Client: What does the modelling say about my minibinder against the DUF4367 domain-containing protein from Dehalococcoidia bacterium?

Target: MVSIIWTGYVPLENGVPNRWTWLAVPTLLLFAVATSACGGGEKSAEDRMPNLGSEGFAIIEEGRDQFAAPGLDTYRALYQSADGRAAIVLIYVEESEVRALDQYATLSVALENPPPEFFGGEAAQDEAVALAIGDESRAFVTAEADEKGNRVWTDIYRSGKVVLITQVLSAGDSAEDLREAIARKVI

Starting binder: SLFEKAYKKTEEYMKELEEEVEEEIEEEEEEGEEEKEEKKKKLKEKLSYLAGVFITFYIIYLYRKSNQ

The two are predicted to dock like this:
Amino acid sequence: MVSIIWTGYVPLENGVPNRWTWLAVPTLLLFAVATSACGGGEKSAEDRMPNLGSEGFAIIEEGRDQFAAPGLDTYRALYQSADGRAAIVLIYVEESEVRALDQYATLSVALENPPPEFFGGEAAQDEAVALAIGDESRAFVTAEADEKGNRVWTDIYRSGKVVLITQVLSAGDSAEDLREAIARKVI
Amino acid sequence: SLFEKAYKKTEEYMKELEEEVEEEIEEEEEEGEEEKEEKKKKLKEKLSYLAGVFITFYIIYLYRKSNQ
Repeated sequence: MVSIIWTGYVPLENGVPNRWTWLAVPTLLLFAVATSACGGGEKSAEDRMPNLGSEGFAIIEEGRDQFAAPGLDTYRALYQSADGRAAIVLIYVEESEVRALDQYATLSVALENPPPEFFGGEAAQDEAVALAIGDESRAFVTAEADEKGNRVWTDIYRSGKVVLITQVLSAGDSAEDLREAIARKVI
Repeated sequence: SLFEKAYKKTEEYMKELEEEVEEEIEEEEEEGEEEKEEKKKKLKEKLSYLAGVFITFYIIYLYRKSNQ
């Protein structure tokens, strides 16, 4: 099992490929060049967190990711509206555009095929129409609504050195206005 | 807190994953000690980004469960 990770795609073996597909992706991306780049003068990930008061949302929990590598500029916040809708904003400010390109590619694959252990095993995802914001973007949406009619829209964006991931929990078929508002306030 | 629950869930998963991949790196025949250490650093960094995504999915999952 483990040695297969370094030779390419996980071959079919007893249906435990989801856990190991995450490792197959990095093989081609190990050549990313980390260059010393000035990070001084740019707004931090925390300072880039949007104020969503005009959309009716407030932060109910926030912080630096405890698994973040030392020195990585990253921040996450969970927002809630009075009627129980939710959004998550996760920001990385990388040291260089090359690093941001690499992390965008890695994170895009993870968002496309998240481990079932982390979302209840129920949600296959479809690719959704990405908003044309930033230098590159992709979007995903849970293939089926839950019992309350909610879906989760997930977006990833890169603009320069910034990688933005958002999730919006919404009842109905679209959360486009909120997704757009968040993205335009951050990037 | 939701963040704290998501961190605990993810910690166990990531520890197991990290150990398996580090073992794979240690088994590489043609690389010197310094190259193996550099690969481990890059891998740990990538795993930290993946953990961030897993945590984010789990937070929204927990939120959804508690507000149905």

Consultant: Nothing here is measured in a lab: both the structures and the verdicts on each interface are computed. The binder's two helices cover a site with a hydrophobic strand surface at the target's Leu78, Ile88 and Leu169, loops bearing Phe67, Phe118 and Phe119, and charged residues such as Glu61 and Arg76.

Client: What about tryptophan in place of Tyr7 and glycine in place of Glu24?

Consultant: That ranks level with the start, which stays. The new ring still lies against the target's Gln66 and Phe67, and hydrogen bonds to Gln66 instead of the Arg64 backbone. Binder position 24 has no steady contact either way.

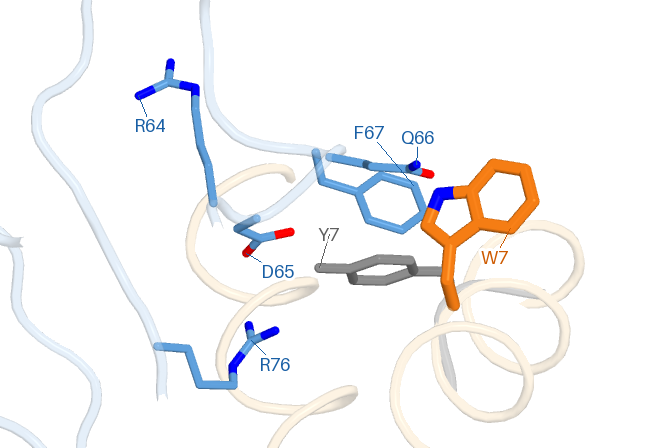
Tryptophan in place of Tyr7 near target Arg64, Gln66 and Phe67, with the old side chain gray, the new orange and target residues blue. Here and below, any dashes link polar atoms that lie close in one sampled model; the description keeps to bonds found in a majority of the models.

Client: And arginine in place of Leu17, aspartate in place of Glu45, serine in place of Phe57 and asparagine in place of Tyr61?

Consultant: The rank hardly moves, so the start remains. Position 17 leaves the target's Trp20, and 45 loses its salt bridge to Arg99. Ser57 gives up the target's Leu111 and Pro114 but hydrogen bonds to Gln167, which may compensate. Asn61 keeps the tyrosine's neighbours.

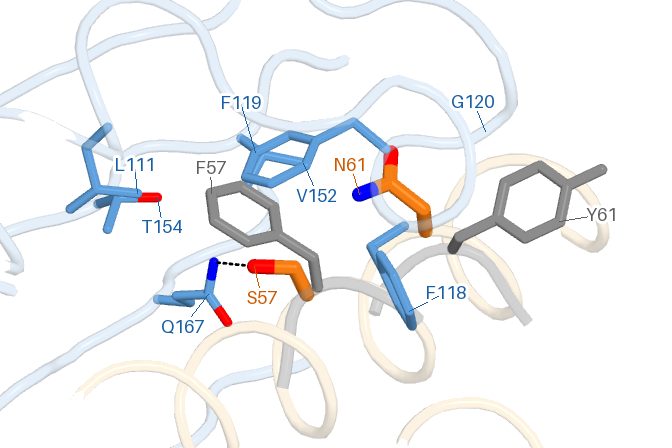
Serine in place of Phe57 and asparagine in place of Tyr61, near target Phe119, Gly120 and Gln167.

Client: Glutamate in place of Phe3, with methionine in place of Ile60?

Consultant: This mutant ranks higher and becomes the best design so far. Phe3 lay in a largely charged patch; glutamate forms a salt bridge with the target's Arg76 and a hydrogen bond to Gln66, though it nears the like-charged Glu61. Flexible Met60 keeps the target's Ile88 and Leu169 and adds Ala86, Val152 and Gln167. Either mutation could be responsible.

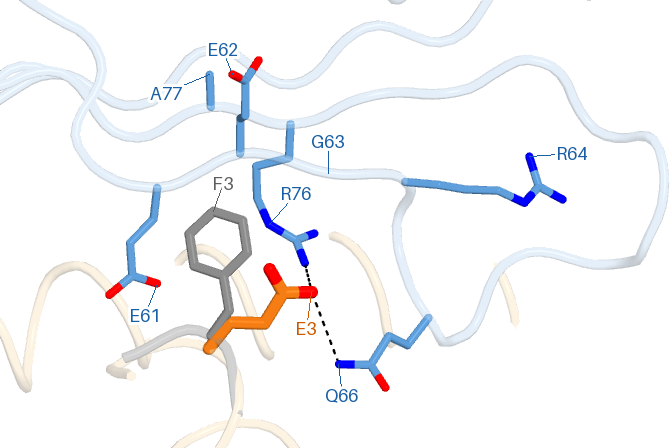
Glutamate in place of Phe3, near target Glu61, Gln66 and Arg76.

Client: From there, glutamate in place of Leu2, serine in place of Glu3, glutamine in place of Lys46 and glutamate in place of Ala51?

Consultant: It ranks far lower and is dropped. The salt bridge to the target's Arg76 goes, position 2 loses its backbone bond to Glu61, and 46 only grazes Thr106. Glu51 puts a charge against the target's Phe67. Any of these could contribute.

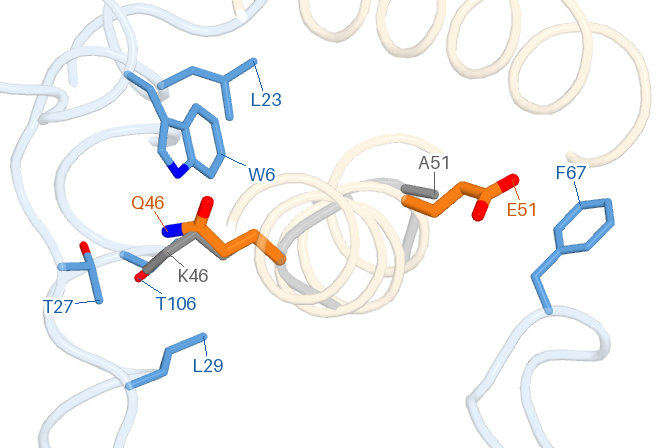
Glutamine in place of Lys46 and glutamate in place of Ala51, near target Thr106 and Phe67, with the old binder overlaid on the new pose.

Client: Methionine in place of Val53 and tyrosine in place of Ile55?

Consultant: A tie, so neither is kept. Met53 reaches the target's Leu111 as well as Leu107, and Tyr55 adds a hydrogen bond to Arg76. Lost backbone bonds to the target's Glu61 may offset those gains.

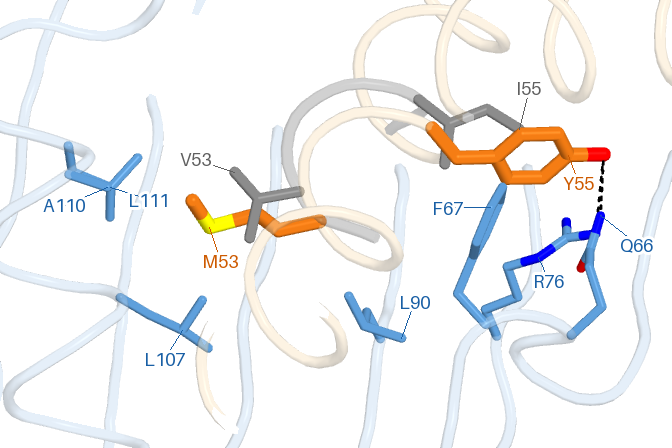
Methionine in place of Val53 and tyrosine in place of Ile55, near target Arg76, Leu107 and Leu111.

Client: Alanine in place of Phe57, plus lysine in place of Tyr61?

Consultant: Again the rank holds, and we keep the best design so far. Ala57 touches only the target's Phe118 and Phe119, while Lys61 bonds to the Glu117 backbone. Neither binder ring appears essential.

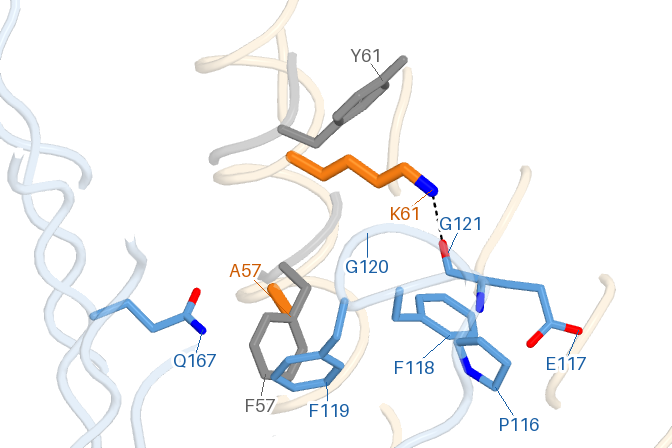
Alanine in place of Phe57 and lysine in place of Tyr61, near target Glu117, Phe118 and Phe119.

Client: Arginine in place of Tyr13, aspartate in place of Ala51, valine in place of Phe57 and phenylalanine in place of Arg64?

Consultant: This one ranks much lower and is discarded. The pose shifts. Arg13 abandons the target's Pro115, Glu117 and Phe118 for Trp20, Asp51 approaches the like-charged Asp65, and Phe64 trades Val152 for Asp146. Val57 touches only the target's Phe118, but smaller residues were tolerated there, so I suspect the other mutations more.

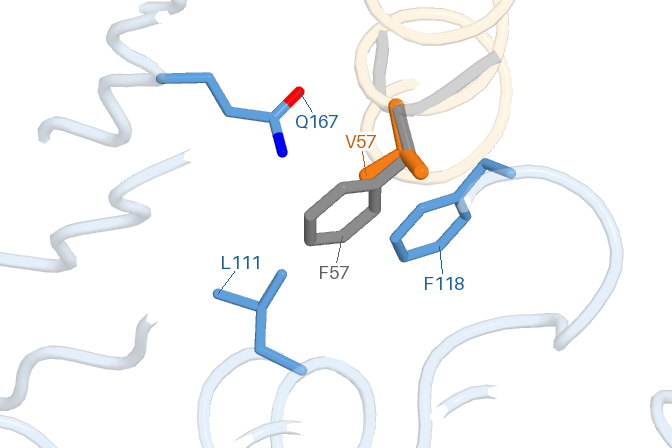
Valine in place of Phe57, near target Leu111, Phe118 and Gln167, with the old binder overlaid on the new pose.

Client: Tyrosine in place of Leu2 and aspartate in place of Glu3?

Consultant: They rank about even and aren't adopted. Aspartate preserves the bonds to the target's Arg76 and Gln66, suggesting either acid serves. Tyr2 adds contact with the target's Leu78, without evident benefit.

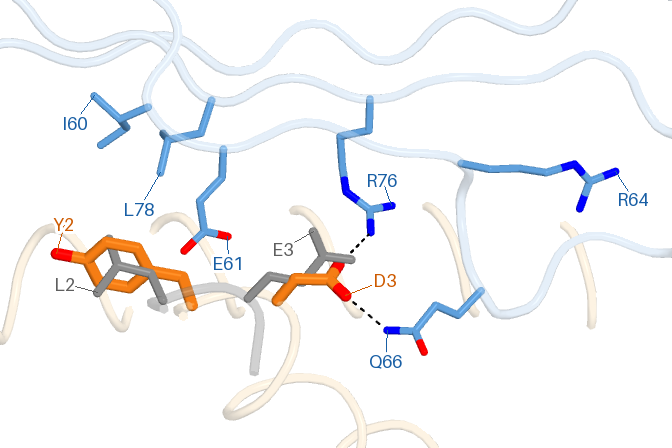
Tyrosine in place of Leu2 and aspartate in place of Glu3, near target Glu61, Arg76 and Leu78.

Client: How about arginine in place of Tyr7 and leucine in place of Phe57?

Consultant: No real change in rank, so we leave them. Arginine's long chain lies along the target's Gln66 and Phe67 as the ring did. Leu57 retains only the target's Phe119, apparently at little cost.

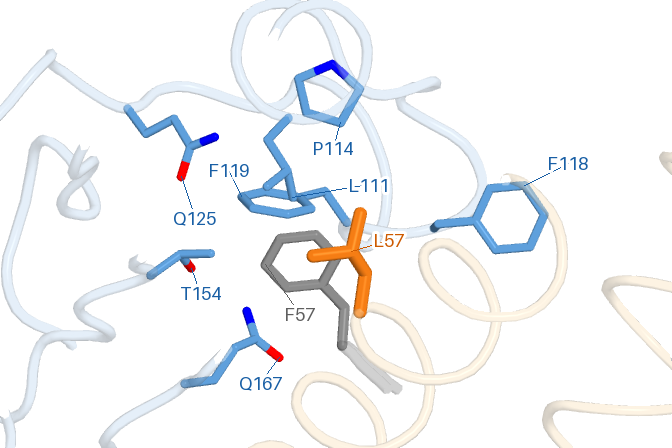
Leucine in place of Phe57, near target Leu111, Pro114 and Phe119.

Client: Valine in place of Glu11 and tryptophan in place of Ala51?

Consultant: The pair ranks lower and is set aside. Both positions lose the target's Phe67, as does the binder's Thr10, and Trp51 merely brushes Asp65. Perhaps the bulky ring cannot fit where alanine did, though valine may share the blame.

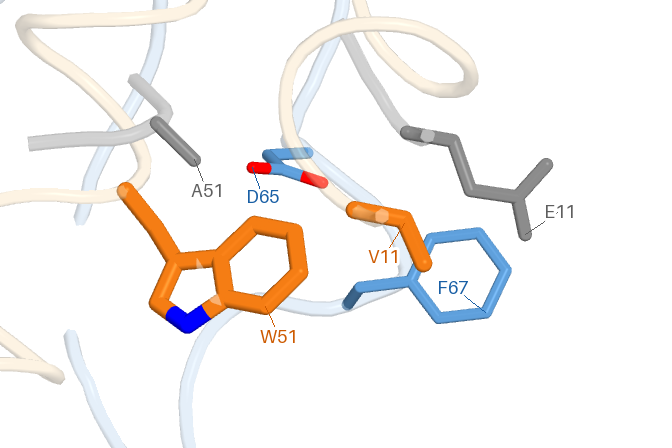
Valine in place of Glu11 and tryptophan in place of Ala51, near target Asp65 and Phe67.

Client: Phenylalanine in place of Lys9 and proline in place of Phe57?

Consultant: The ranking is unmoved, and neither carries forward. Phe9 adds the target's Phe118 to Glu117, while Pro57 keeps only Phe119. Proline usually strains a helix, and the contacts don't explain why it passes here.

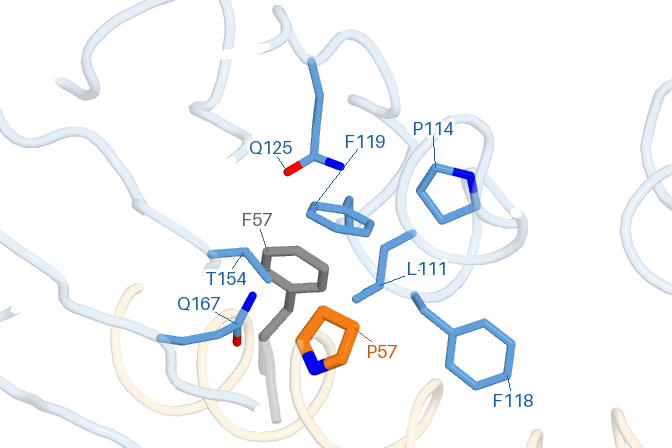
Proline in place of Phe57, near target Leu111, Pro114 and Phe119.

Client: Threonine in place of Ile55 and leucine in place of Tyr58?

Consultant: Another draw, leaving the best design so far unchanged. Thr55 moves from the target's Phe67 to Arg76. Leu58 still meets the target's Phe118, so an aliphatic side chain seems sufficient.

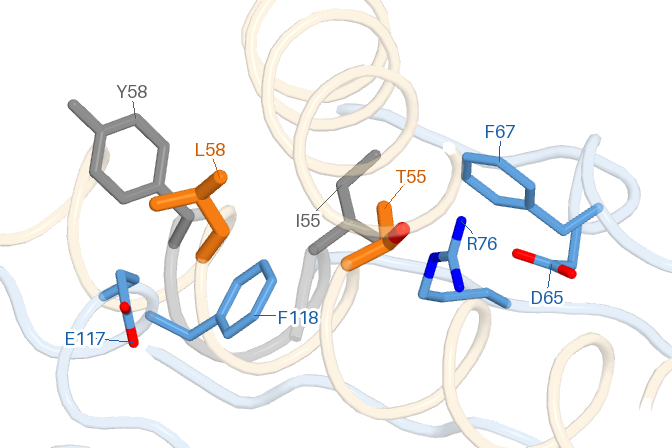
Threonine in place of Ile55 and leucine in place of Tyr58, near target Phe67, Arg76 and Phe118.

Client: Valine in place of Lys9 and tyrosine in place of Phe54?

Consultant: It ranks much the same and isn't kept. Val9 lets go of the target's Glu117, suggesting that contact matters little. Tyr54 sits against the target's Pro115 and Phe118 just as phenylalanine did.

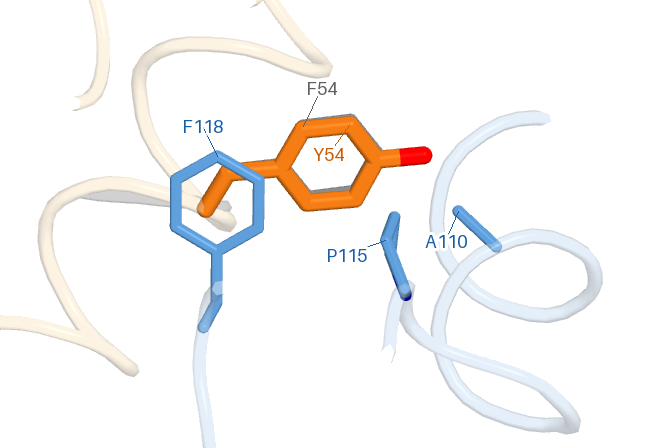
Tyrosine in place of Phe54, near target Pro115 and Phe118.

Client: Leucine in place of Ser48, glutamine in place of Ile55, serine in place of Thr56 and tryptophan in place of Tyr63?

Consultant: Together they rank higher, giving a new best design so far. Leu48 swaps backbone hydrogen bonds for packing against the target's Ala69. Gln55 keeps the target's Phe67 and gains a hydrogen bond to Arg76, which Ser56 still engages too. The broader Trp63 keeps a bond to the target's Gln80 and extends to Arg85. No single mutation can be credited.

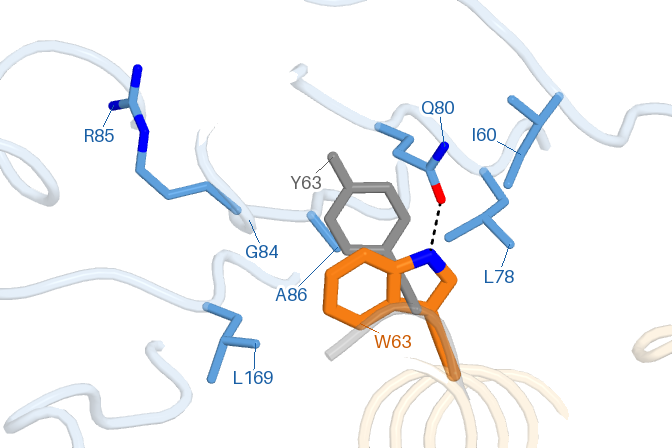
Tryptophan in place of Tyr63, near target Gln80, Arg85, Ala86 and Leu169.

Client: On that design, alanine in place of Leu17, aspartate in place of Glu20, leucine in place of Lys46 and leucine in place of Gln68?

Consultant: The mutant ranks lower, so it goes no further. Leu46 cannot keep lysine's salt bridge to the target's Asp102 or hydrogen bond to Thr27, a plausible cost. Asp20 switches from the target's Asn18 to Trp20, while Ala17 gains Trp22 and Leu68 gains Lys148.

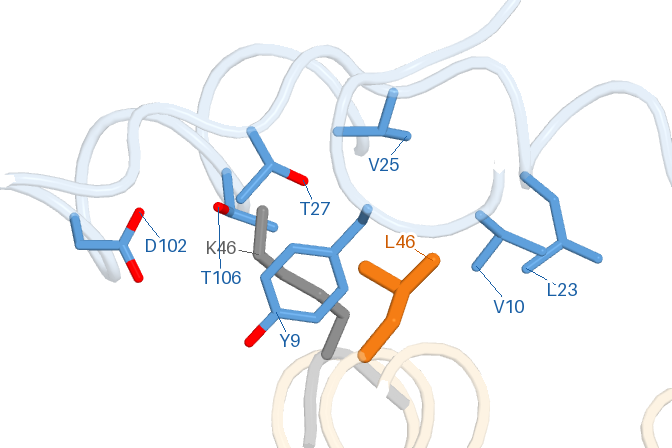
Leucine in place of Lys46, near target Leu23, Thr27 and Asp102.

Client: Phenylalanine in place of Tyr13, arginine in place of Gln55, asparagine in place of Ser56 and lysine in place of Tyr61?

Consultant: These also rank lower and are left out. Positions 55 and 56 both lose hydrogen bonds to the target's Arg76, and Arg55 brings a like charge beside it, despite pairing with Asp65. Phe13 lacks the hydroxyl to bond with the target's Trp20. Lys61 was tolerated earlier, making it a weaker suspect.

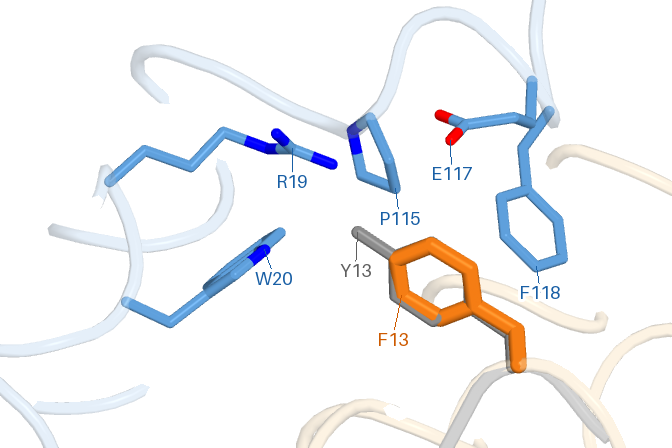
Phenylalanine in place of Tyr13, near target Trp20, Pro115 and Phe118.

Client: Glutamine in place of Val21 and tryptophan in place of Val53?

Consultant: That ranks lower and is rejected. Gln21 loses the target's Asn18 and Thr21. Trp53 gains the target's Ala110, Leu111 and Pro114 but leaves Ile165. Methionine was tolerated here, so the rigid ring may be too bulky, or glutamine may be the cause.

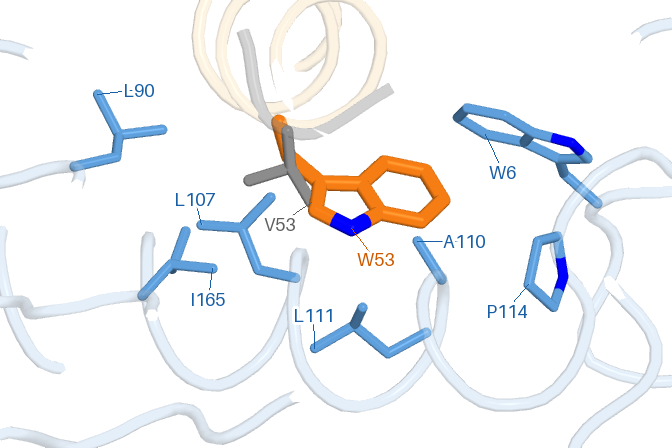
Tryptophan in place of Val53, near target Leu107, Leu111 and Ile165.

Client: Which design is best overall?

Consultant: The one carrying Glu3, Leu48, Gln55, Ser56, Met60 and Trp63. It ranks higher than the start, and its interface is predicted with confidence.

Final binder: SLEEKAYKKTEEYMKELEEEVEEEIEEEEEEGEEEKEEKKKKLKEKLLYLAGVFQSFYIMYLWRKSNQ

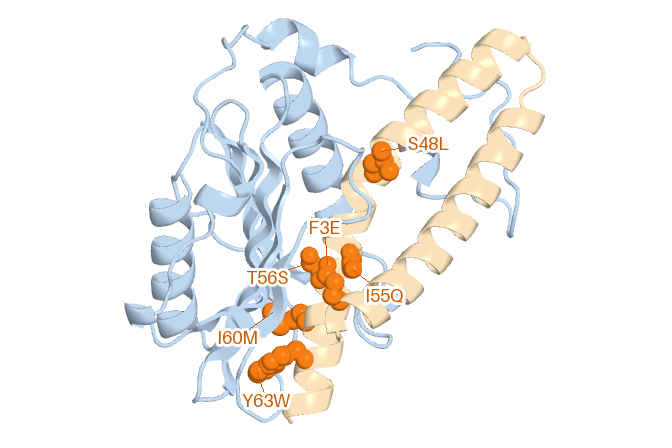
The final complex, with target pale blue, binder pale orange and side chains that differ from the start as orange spheres.

Client: So what does this target want?

Consultant: The predictions favor an acid at binder position 3 and neutral hydrogen bonders at 55 and 56, all engaging the target's Arg76. They favor hydrophobic Ile59, Met60 and Trp63 over the target's strands, an aromatic at 54 and Tyr13 against its Phe118, and Lys46 beside its Asp102. Binder position 51 seems to suit a small residue against the target's Phe67, and 53 a moderate aliphatic one, while 7, 9, 57 and 61 look permissive.

They argue against acids or bulk at 51, tryptophan at 53, arginine at 55 and losing the lysine at 46. Since the mutations come in groups, each preference is an inference.